Minibinder design against a TIGR03067 domain-containing protein

The target was a TIGR03067 domain-containing protein from Opitutaceae, and the sequence used may represent a single domain of it.

Target sequence: MEKNHPLPEIEGNWQVIRAELGGQPMPADAAEHVELRFSAQNYEVRFGAEATDEGTYQIDQKAPFLEIAMTGMKGVNEGKTIPGILQLKGDRLRICYALETEQAPSDFSAPAGTLNYLASYRRKP

The site on the target spanned strands, loops and a short helical stretch. It offered nonpolar side chains at Leu21, Phe47, Val76 and Leu115, a loop running from Gln24 to Pro27, and charges at Asp29, Glu50, Lys80 and Glu100. The starting binder, 66 residues long, faced this surface with its second and third helices and the loop between them.

Starting binder sequence: SPVEEVRRRFERMKRELRERGADSEKARTLIEIIEMLEKIIDGRPDLSPSTLSRILRYVLALAKAQ

Predicted complex (target, then binder):
Amino acid sequence: MEKNHPLPEIEGNWQVIRAELGGQPMPADAAEHVELRFSAQNYEVRFGAEATDEGTYQIDQKAPFLEIAMTGMKGVNEGKTIPGILQLKGDRLRICYALETEQAPSDFSAPAGTLNYLASYRRKP
Amino acid sequence: SPVEEVRRRFERMKRELRERGADSEKARTLIEIIEMLEKIIDGRPDLSPSTLSRILRYVLALAKAQ
């Protein structure tokens, strides 16, 4: 259950404030509509009122970064496990996902030529 | 090819969004997202059909939110 949740502070609702995919910045107007929720062992990504990706997540405390694995159960990433790295400081969170590979990114960058997705979030009240 | 099919789908979607939502901020935003994805696809002619399908599904999910 949740007795030893490795990062309980991640639970809650997170608003994207900035994102980049493969060297391309997400338009600011689009970022305003993207929210990420972590609740218990589940995640949900929404664009406005529409849930676009839902599933489970696991966090592994590895060096040099915490790793997250998101396993899609419904929506865009159904049947996929997406590896990533994260940093959480108070009400700020950033996650870098590798959408195309099985290994998590080695840093918080999303350069052209990759399908790395780097998102920065602010906690919603 | 799978890339060309995605490009044709994107062009049709942008055309429909422009016709339906000429003054809609949401339609404008979705067009911008599609244009961002087009630049990624243009830089990656080696994208697999599976990855292209995920990209297309993402855009379709966003269009439903409109």
């Amino acid at each position: 259950m949740e007795k030893n949740h490795p990062l309980p502070e991640i639970e809650g609702n997170w608003q994207v404030i900035r994102a980049e995919l493969g060297g391309q910045p997400m338009p600011a107007d689009a970022a305003e509509h993207v929210e990420l929720r972590f609740s218990a062992q589940n995640y949900e990504v929404r664009f406005g009122a529409e849930a676009t990706d839902e599933g489970t997540y696991q966090i592994d405390q590895k060096a040099p970064f915490l790793e997250i694995a998101m396993t899609g159960m419904k929506g865009v990433n159904e049947g996929k496990t997406i590896p990533g790295i994260l940093q959480l400081k108070g009400d700020r969170l950033r996650i870098c996902y590798a959408l195309e590979t099985e290994q998590a990114p080695s840093d918080f960058s999303a350069p052209a030529g990759t399908l790395n997705y780097l998102a920065s979030y602010r906690r919603k009240p | 090819s799978p890339v060309e099919e995605v490009r044709r789908r994107f062009e049709r979607m942008k055309r429909e969004l422009r016709e339906r939502g000429a003054d809609s901020e949401k339609a404008r935003t979705l067009i911008e997202i599609i244009e961002m994805l087009e630049k990624i696809i243009d830089g990656r002619p080696d994208l697999s059909p599976s990855t292209l399908s995920r990209i297309l599904r993402y855009v379709l999910a966003l269009a439903k939110a409109q």

Every structure and every effect on binding described here was computed, and none was measured. Each step made a pair of substitutions in the template, meaning the best design up to that point, and was compared with it. Substitutions always refer to the binder.

Step 1. With T29S and R44A, predicted affinity was much lower. In the template, Thr29 of the second helix had rested against the target's Asp29 and Ala30. Arg44, in the connecting loop, had formed a salt bridge with target Glu100 and a hydrogen bond to the backbone of target Gly113. The variant could not be placed reliably, so its contacts were unknown. Alanine can make neither of arginine's polar interactions and serine lacks threonine's methyl group, so either change could have contributed.

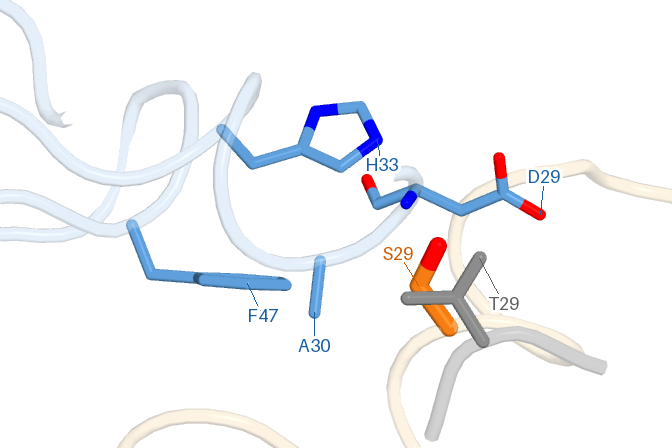
T29S beside target Asp29, Ala30, His33 and Phe47, with the old side chain in gray, the new one in orange and target residues in blue. Throughout, dashed lines are the polar contacts of just the one model drawn; the text follows the consensus of the predictions, so the two can differ.

Step 2. The pair I33G and R54E ranked far lower. Binder Ile33 had covered the target's Ala30 and Phe47, while Arg54, on the third helix, had lain against target Lys80 and hydrogen-bonded to target Asn77 and the Leu99 backbone. Again no dependable pose emerged. Glycine removes the nonpolar side chain and tends to weaken a helix, and glutamate cannot donate arginine's hydrogen bonds, so both were plausible causes.

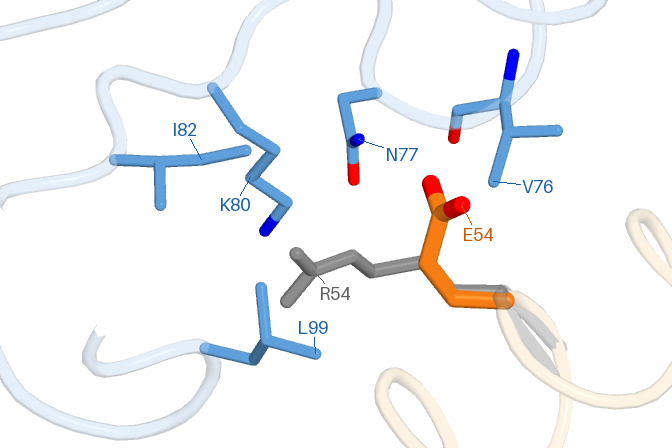
R54E, with the variant laid onto the template's pose, near target Val76, Asn77, Lys80, Ile82 and Leu99.

Step 3. T29K together with Y58W was predicted to be severely damaging. Both enlarged a binder side chain that already touched the target, Thr29 at Asp29 and Ala30, and Tyr58 at Val76. Lysine might have been expected to suit the acidic target Asp29, but the complex was too uncertain to show any such pairing. Crowding at either position was a possible explanation.

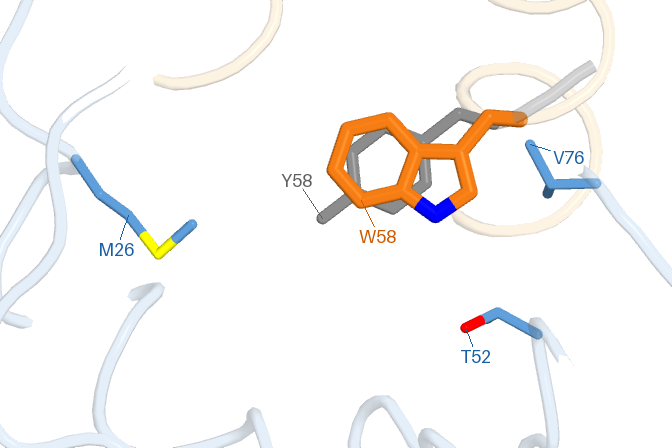
Y58W, with the variant superimposed on the template's pose, near target Met26, Thr52 and Val76.

Step 4. The design carrying S50K and R57P was predicted to bind much worse. Binder residue 50 exchanged a hydrogen bond with target Lys80 for a salt bridge with target Glu102. Pro57 touched target Val76 but lacked the hydrogen bond that arginine had made to its backbone. The binder also lost the bond from Arg54 to target Asn77 and the salt bridge from Lys64 to target Glu50. Since proline disrupts helices, these scattered losses may have reflected a disturbed third helix.

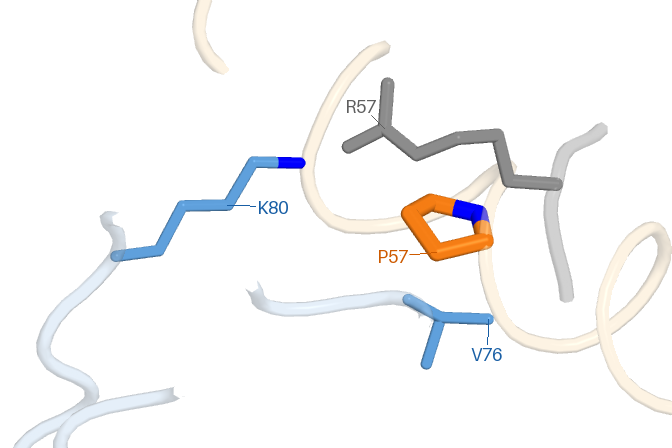
R57P with target Val76 and Lys80.

Step 5. For L47I and A61E, the predicted effect was negative. Leu47, in the binder's loop, had leaned on target Leu115, which isoleucine only grazed. On the third helix, Ala61 had sat against target Thr52, and glutamate gave up that contact while bringing a negative charge to a region that included target Glu50. Binder Thr51 gained a hydrogen bond to target Glu100, but Arg44 lost its bond to the target's Gly113 backbone. Looser nonpolar contact at both substituted positions may have outweighed the gain.

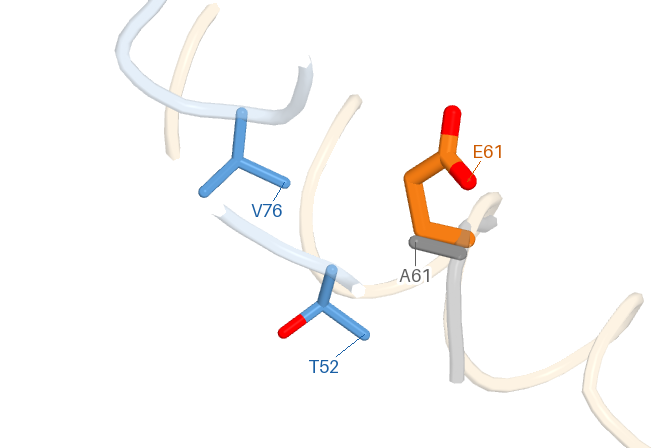
A61E with target Thr52 and Val76.

Step 6. Predicted affinity was far lower after I33V and K64I. Valine, one carbon shorter than isoleucine, no longer reached target Phe47 and merely brushed target Pro27 and Ala30. Near the end of the third helix, Ile64 made no lasting contact where lysine had formed a salt bridge with target Glu50. A hydrophobic contact and a charge pair thus disappeared together, and their shares of the loss could not be separated.

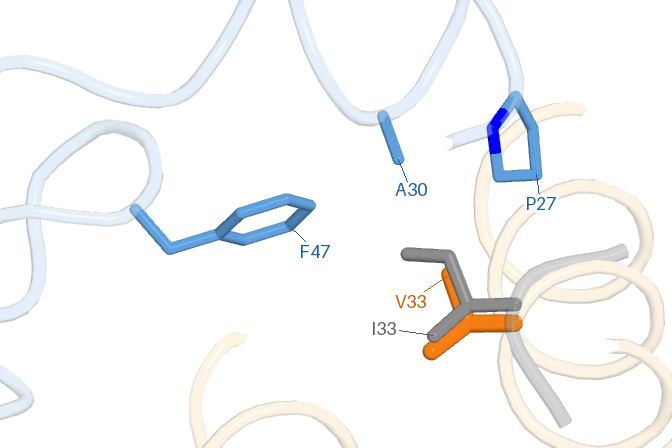
I33V with target Pro27, Ala30 and Phe47.

Step 7. A variant with L30V and M36W was predicted to bind better. Met36, on the second helix, had contacted only target Gln24. Tryptophan spread across the target's Leu21, Gln24, Pro25, Met26 and Pro27, and hydrogen-bonded to the backbone of Gln24 and Pro25. Its broad ring and ring NH seemed well matched to a loop offering both nonpolar surface and exposed backbone. Val30 only skimmed target Phe47, where leucine had made no consistent contact, so tryptophan was the likelier contributor, although it was not tested alone. Both substitutions entered the template.

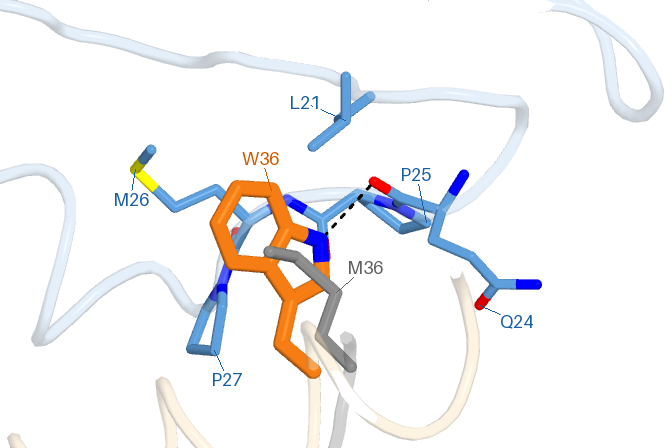
M36W with target Leu21, Gln24, Pro25, Met26 and Pro27.

Step 8. Introducing I40V and L62A was predicted to be advantageous. Both side chains shrank yet kept their partners: Val40 still met target Leu21 and Gln24, and Ala62 still met target Phe47. Elsewhere, binder Arg44 gained a hydrogen bond to the target's Thr114 backbone and Arg57 lost its bond to the target's Val76 backbone. Smaller residues may have let the helices settle differently, but the contacts did not clearly explain the improvement. The pair was carried forward.

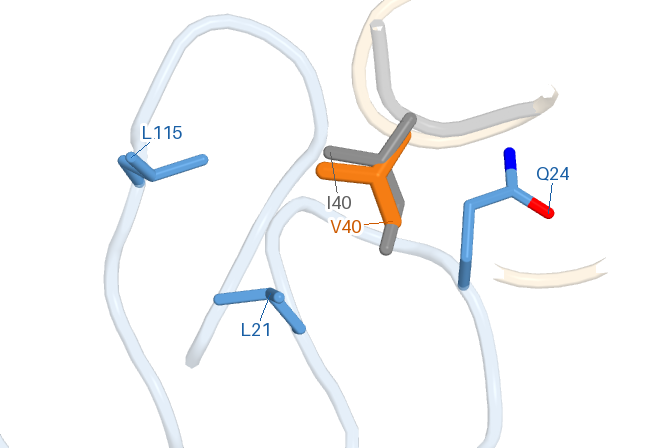
I40V with target Leu21, Gln24 and Leu115.

Step 9. S50N combined with R54L ranked lower. Asparagine did not reproduce serine's hydrogen bond to target Lys80. Leu54 still lay against that lysine, but had no polar group with which to bond to target Asn77 or the Leu99 backbone. Read alongside step 2, this suggested that this patch of the target rewarded a long hydrogen-bond donor at binder position 54.

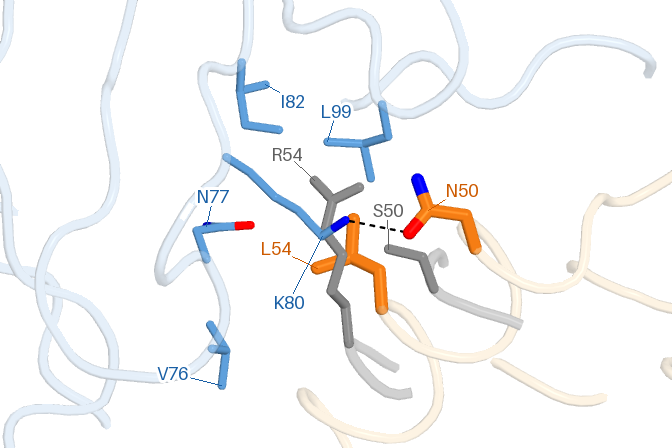
R54L and S50N with target Val76, Asn77, Lys80, Ile82 and Leu99.

Step 10. The predicted effect of V40E and A61Q was strongly negative. Binder Val40 had rested on target Leu21 and Gln24, and Ala61 on target Thr52. The variant had no trustworthy pose. Both substitutions put longer polar side chains at close nonpolar contacts, and burying a glutamate charge beside target Leu21 would probably have been costly.

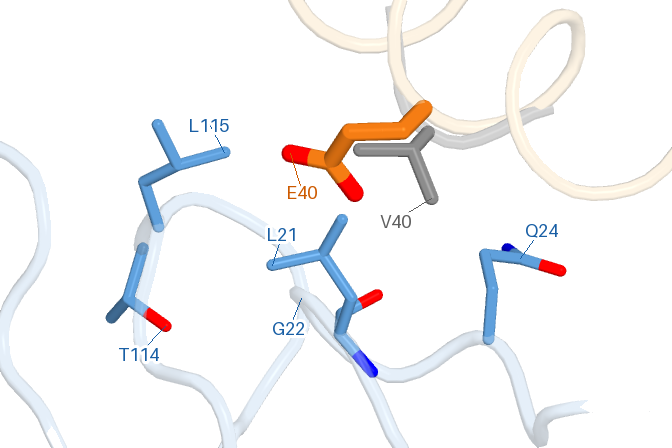
V40E with target Leu21, Gly22, Gln24, Thr114 and Leu115.

Step 11. With T29S and R44S, the binder was predicted to bind worse. Ser29 lost threonine's contact with target Ala30. Ser44 was too short to keep the salt bridge with target Glu100 or the hydrogen bond to the target's Thr114 backbone, although binder Ser48 picked up hydrogen bonds to that glutamate. The result echoed step 1, but because T29S was present both times, the arginine's own contribution remained uncertain.

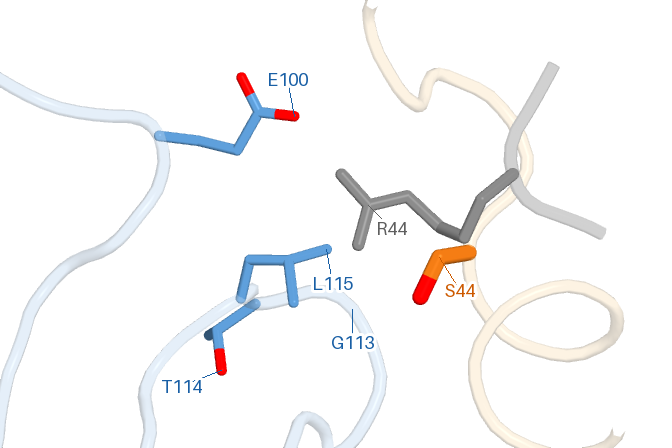
R44S with target Glu100, Gly113, Thr114 and Leu115.

Step 12. T29G and R57K gave lower predicted affinity. Glycine left nothing at binder position 29 to meet target Ala30. Lys57 stayed against target Val76 but lacked the hydrogen bond that arginine, in this template, made to the target's Gly75 backbone. The salt bridge between binder Arg44 and target Glu100 also disappeared. Arginine's reach and hydrogen bonding may have mattered more at position 57 than positive charge alone.

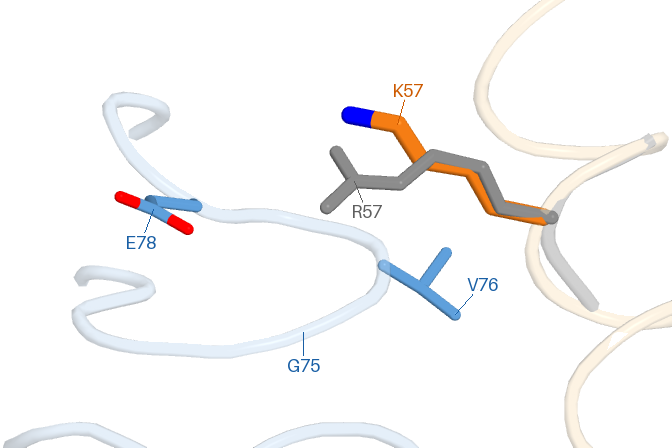
R57K with target Gly75, Val76 and Glu78.

Step 13. Making T29H and I33W was predicted to be highly damaging. Binder His29 contacted target Asp29 and His33 instead of Ala30, while Trp33 kept target Ala30 but lost Phe47. Binder Glu32 also came away from target Pro27, and Arg57 lost its bond to target Gly75. Two rings one helical turn apart were probably too bulky here. Isoleucine had now given way to both smaller and larger residues, always in pairs that ranked far lower.

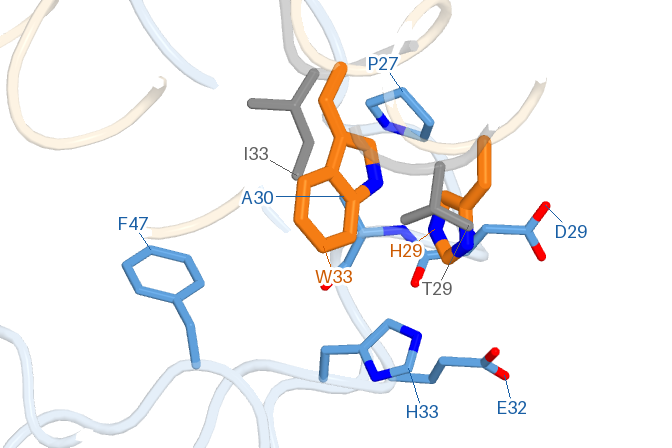
T29H and I33W with target Pro27, Asp29, Ala30, Glu32, His33 and Phe47.

Step 14. The substitutions L47N and A65E were predicted to be tolerated, with little change in rank. Asn47 lost leucine's contact with target Leu115, but binder Arg44 came to rest on that residue, perhaps compensating. Near the binder's C-terminus, Glu65 kept alanine's contacts with target Phe47 and Glu50 and added Gly48. Its position at the end of the helix may have left room for the charge to stay in solvent. The template was unchanged.

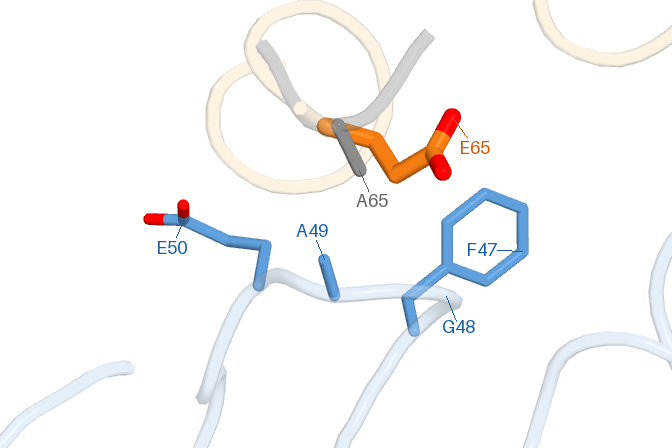
A65E with target Phe47, Gly48, Ala49 and Glu50.

Step 15. T51L with K64R left predicted affinity about the same. Binder Thr51 had hardly reached target Leu115, whereas leucine lay against the target's Leu99, Glu100 and Leu115. Arg64 preserved the salt bridge with target Glu50. However, binder Arg44 lost its links to target Glu100 and Thr114, so the new nonpolar contact may have been offset by the lost polar ones. Neither substitution was kept.

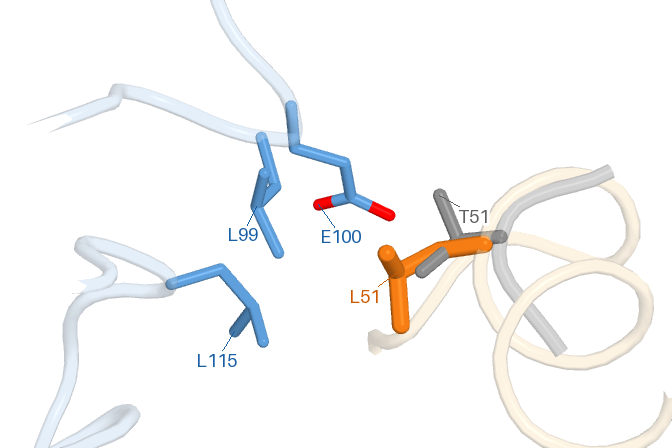
T51L with target Leu99, Glu100 and Leu115.

Step 16. The variant bearing I55F and A61L ranked higher. Ile55, on the third helix, had made no regular contact with the target, while phenylalanine reached target Leu21 and Leu115. Leu61 retained alanine's contact with target Thr52 and extended to Glu50. Both added nonpolar surface, and either could have supplied the gain. Since glutamate and glutamine at position 61 had appeared in lower-ranked pairs, polarity seemed a likelier problem there than size. Both substitutions were kept.

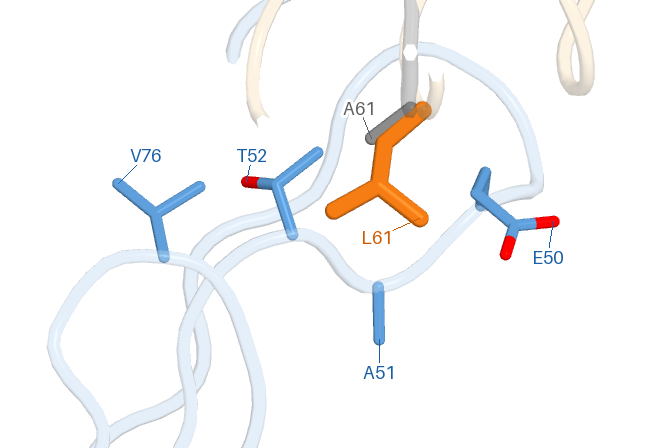
A61L with target Glu50, Ala51, Thr52 and Val76.

The design from step 16 was the best overall, carrying L30V, M36W, I40V, I55F, A61L and L62A. It ranked far higher than the starting binder, and its interface was predicted with confidence.

Final binder sequence: SPVEEVRRRFERMKRELRERGADSEKARTVIEIIEWLEKVIDGRPDLSPSTLSRFLRYVLLAAKAQ

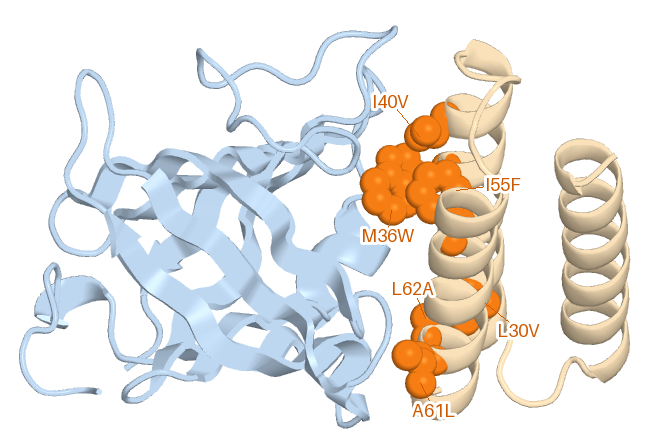
The whole final complex, with the target in pale blue, the binder in pale orange and the side chains that differ from the start as orange spheres.

With the caution that every substitution was made in a pair, the predictions favored a nonpolar center of carefully sized side chains. On the binder, that meant tryptophan at 36 for the target's Gln24 to Pro27 loop, valine at 40 and phenylalanine at 55 around target Leu21, isoleucine at 33 and alanine at 62 against target Phe47, and leucine at 61 over target Thr52. Threonine at 29 remained the preferred partner for target Ala30.

Around that center, the predictions favored keeping the binder's polar contacts: Arg44 with target Glu100 and nearby backbone, Ser50 with target Lys80, Arg54 with target Asn77 and Leu99, Arg57 with target Gly75, and a positive side chain at 64 with target Glu50. Binder positions 47, 51 and 65 appeared more permissive. The changes to avoid, as predicted, were glycine or proline within the contacting helices, shrinking or enlarging residues 29 and 33, acidic or polar side chains at 40 and 61, and shortening the interface arginines.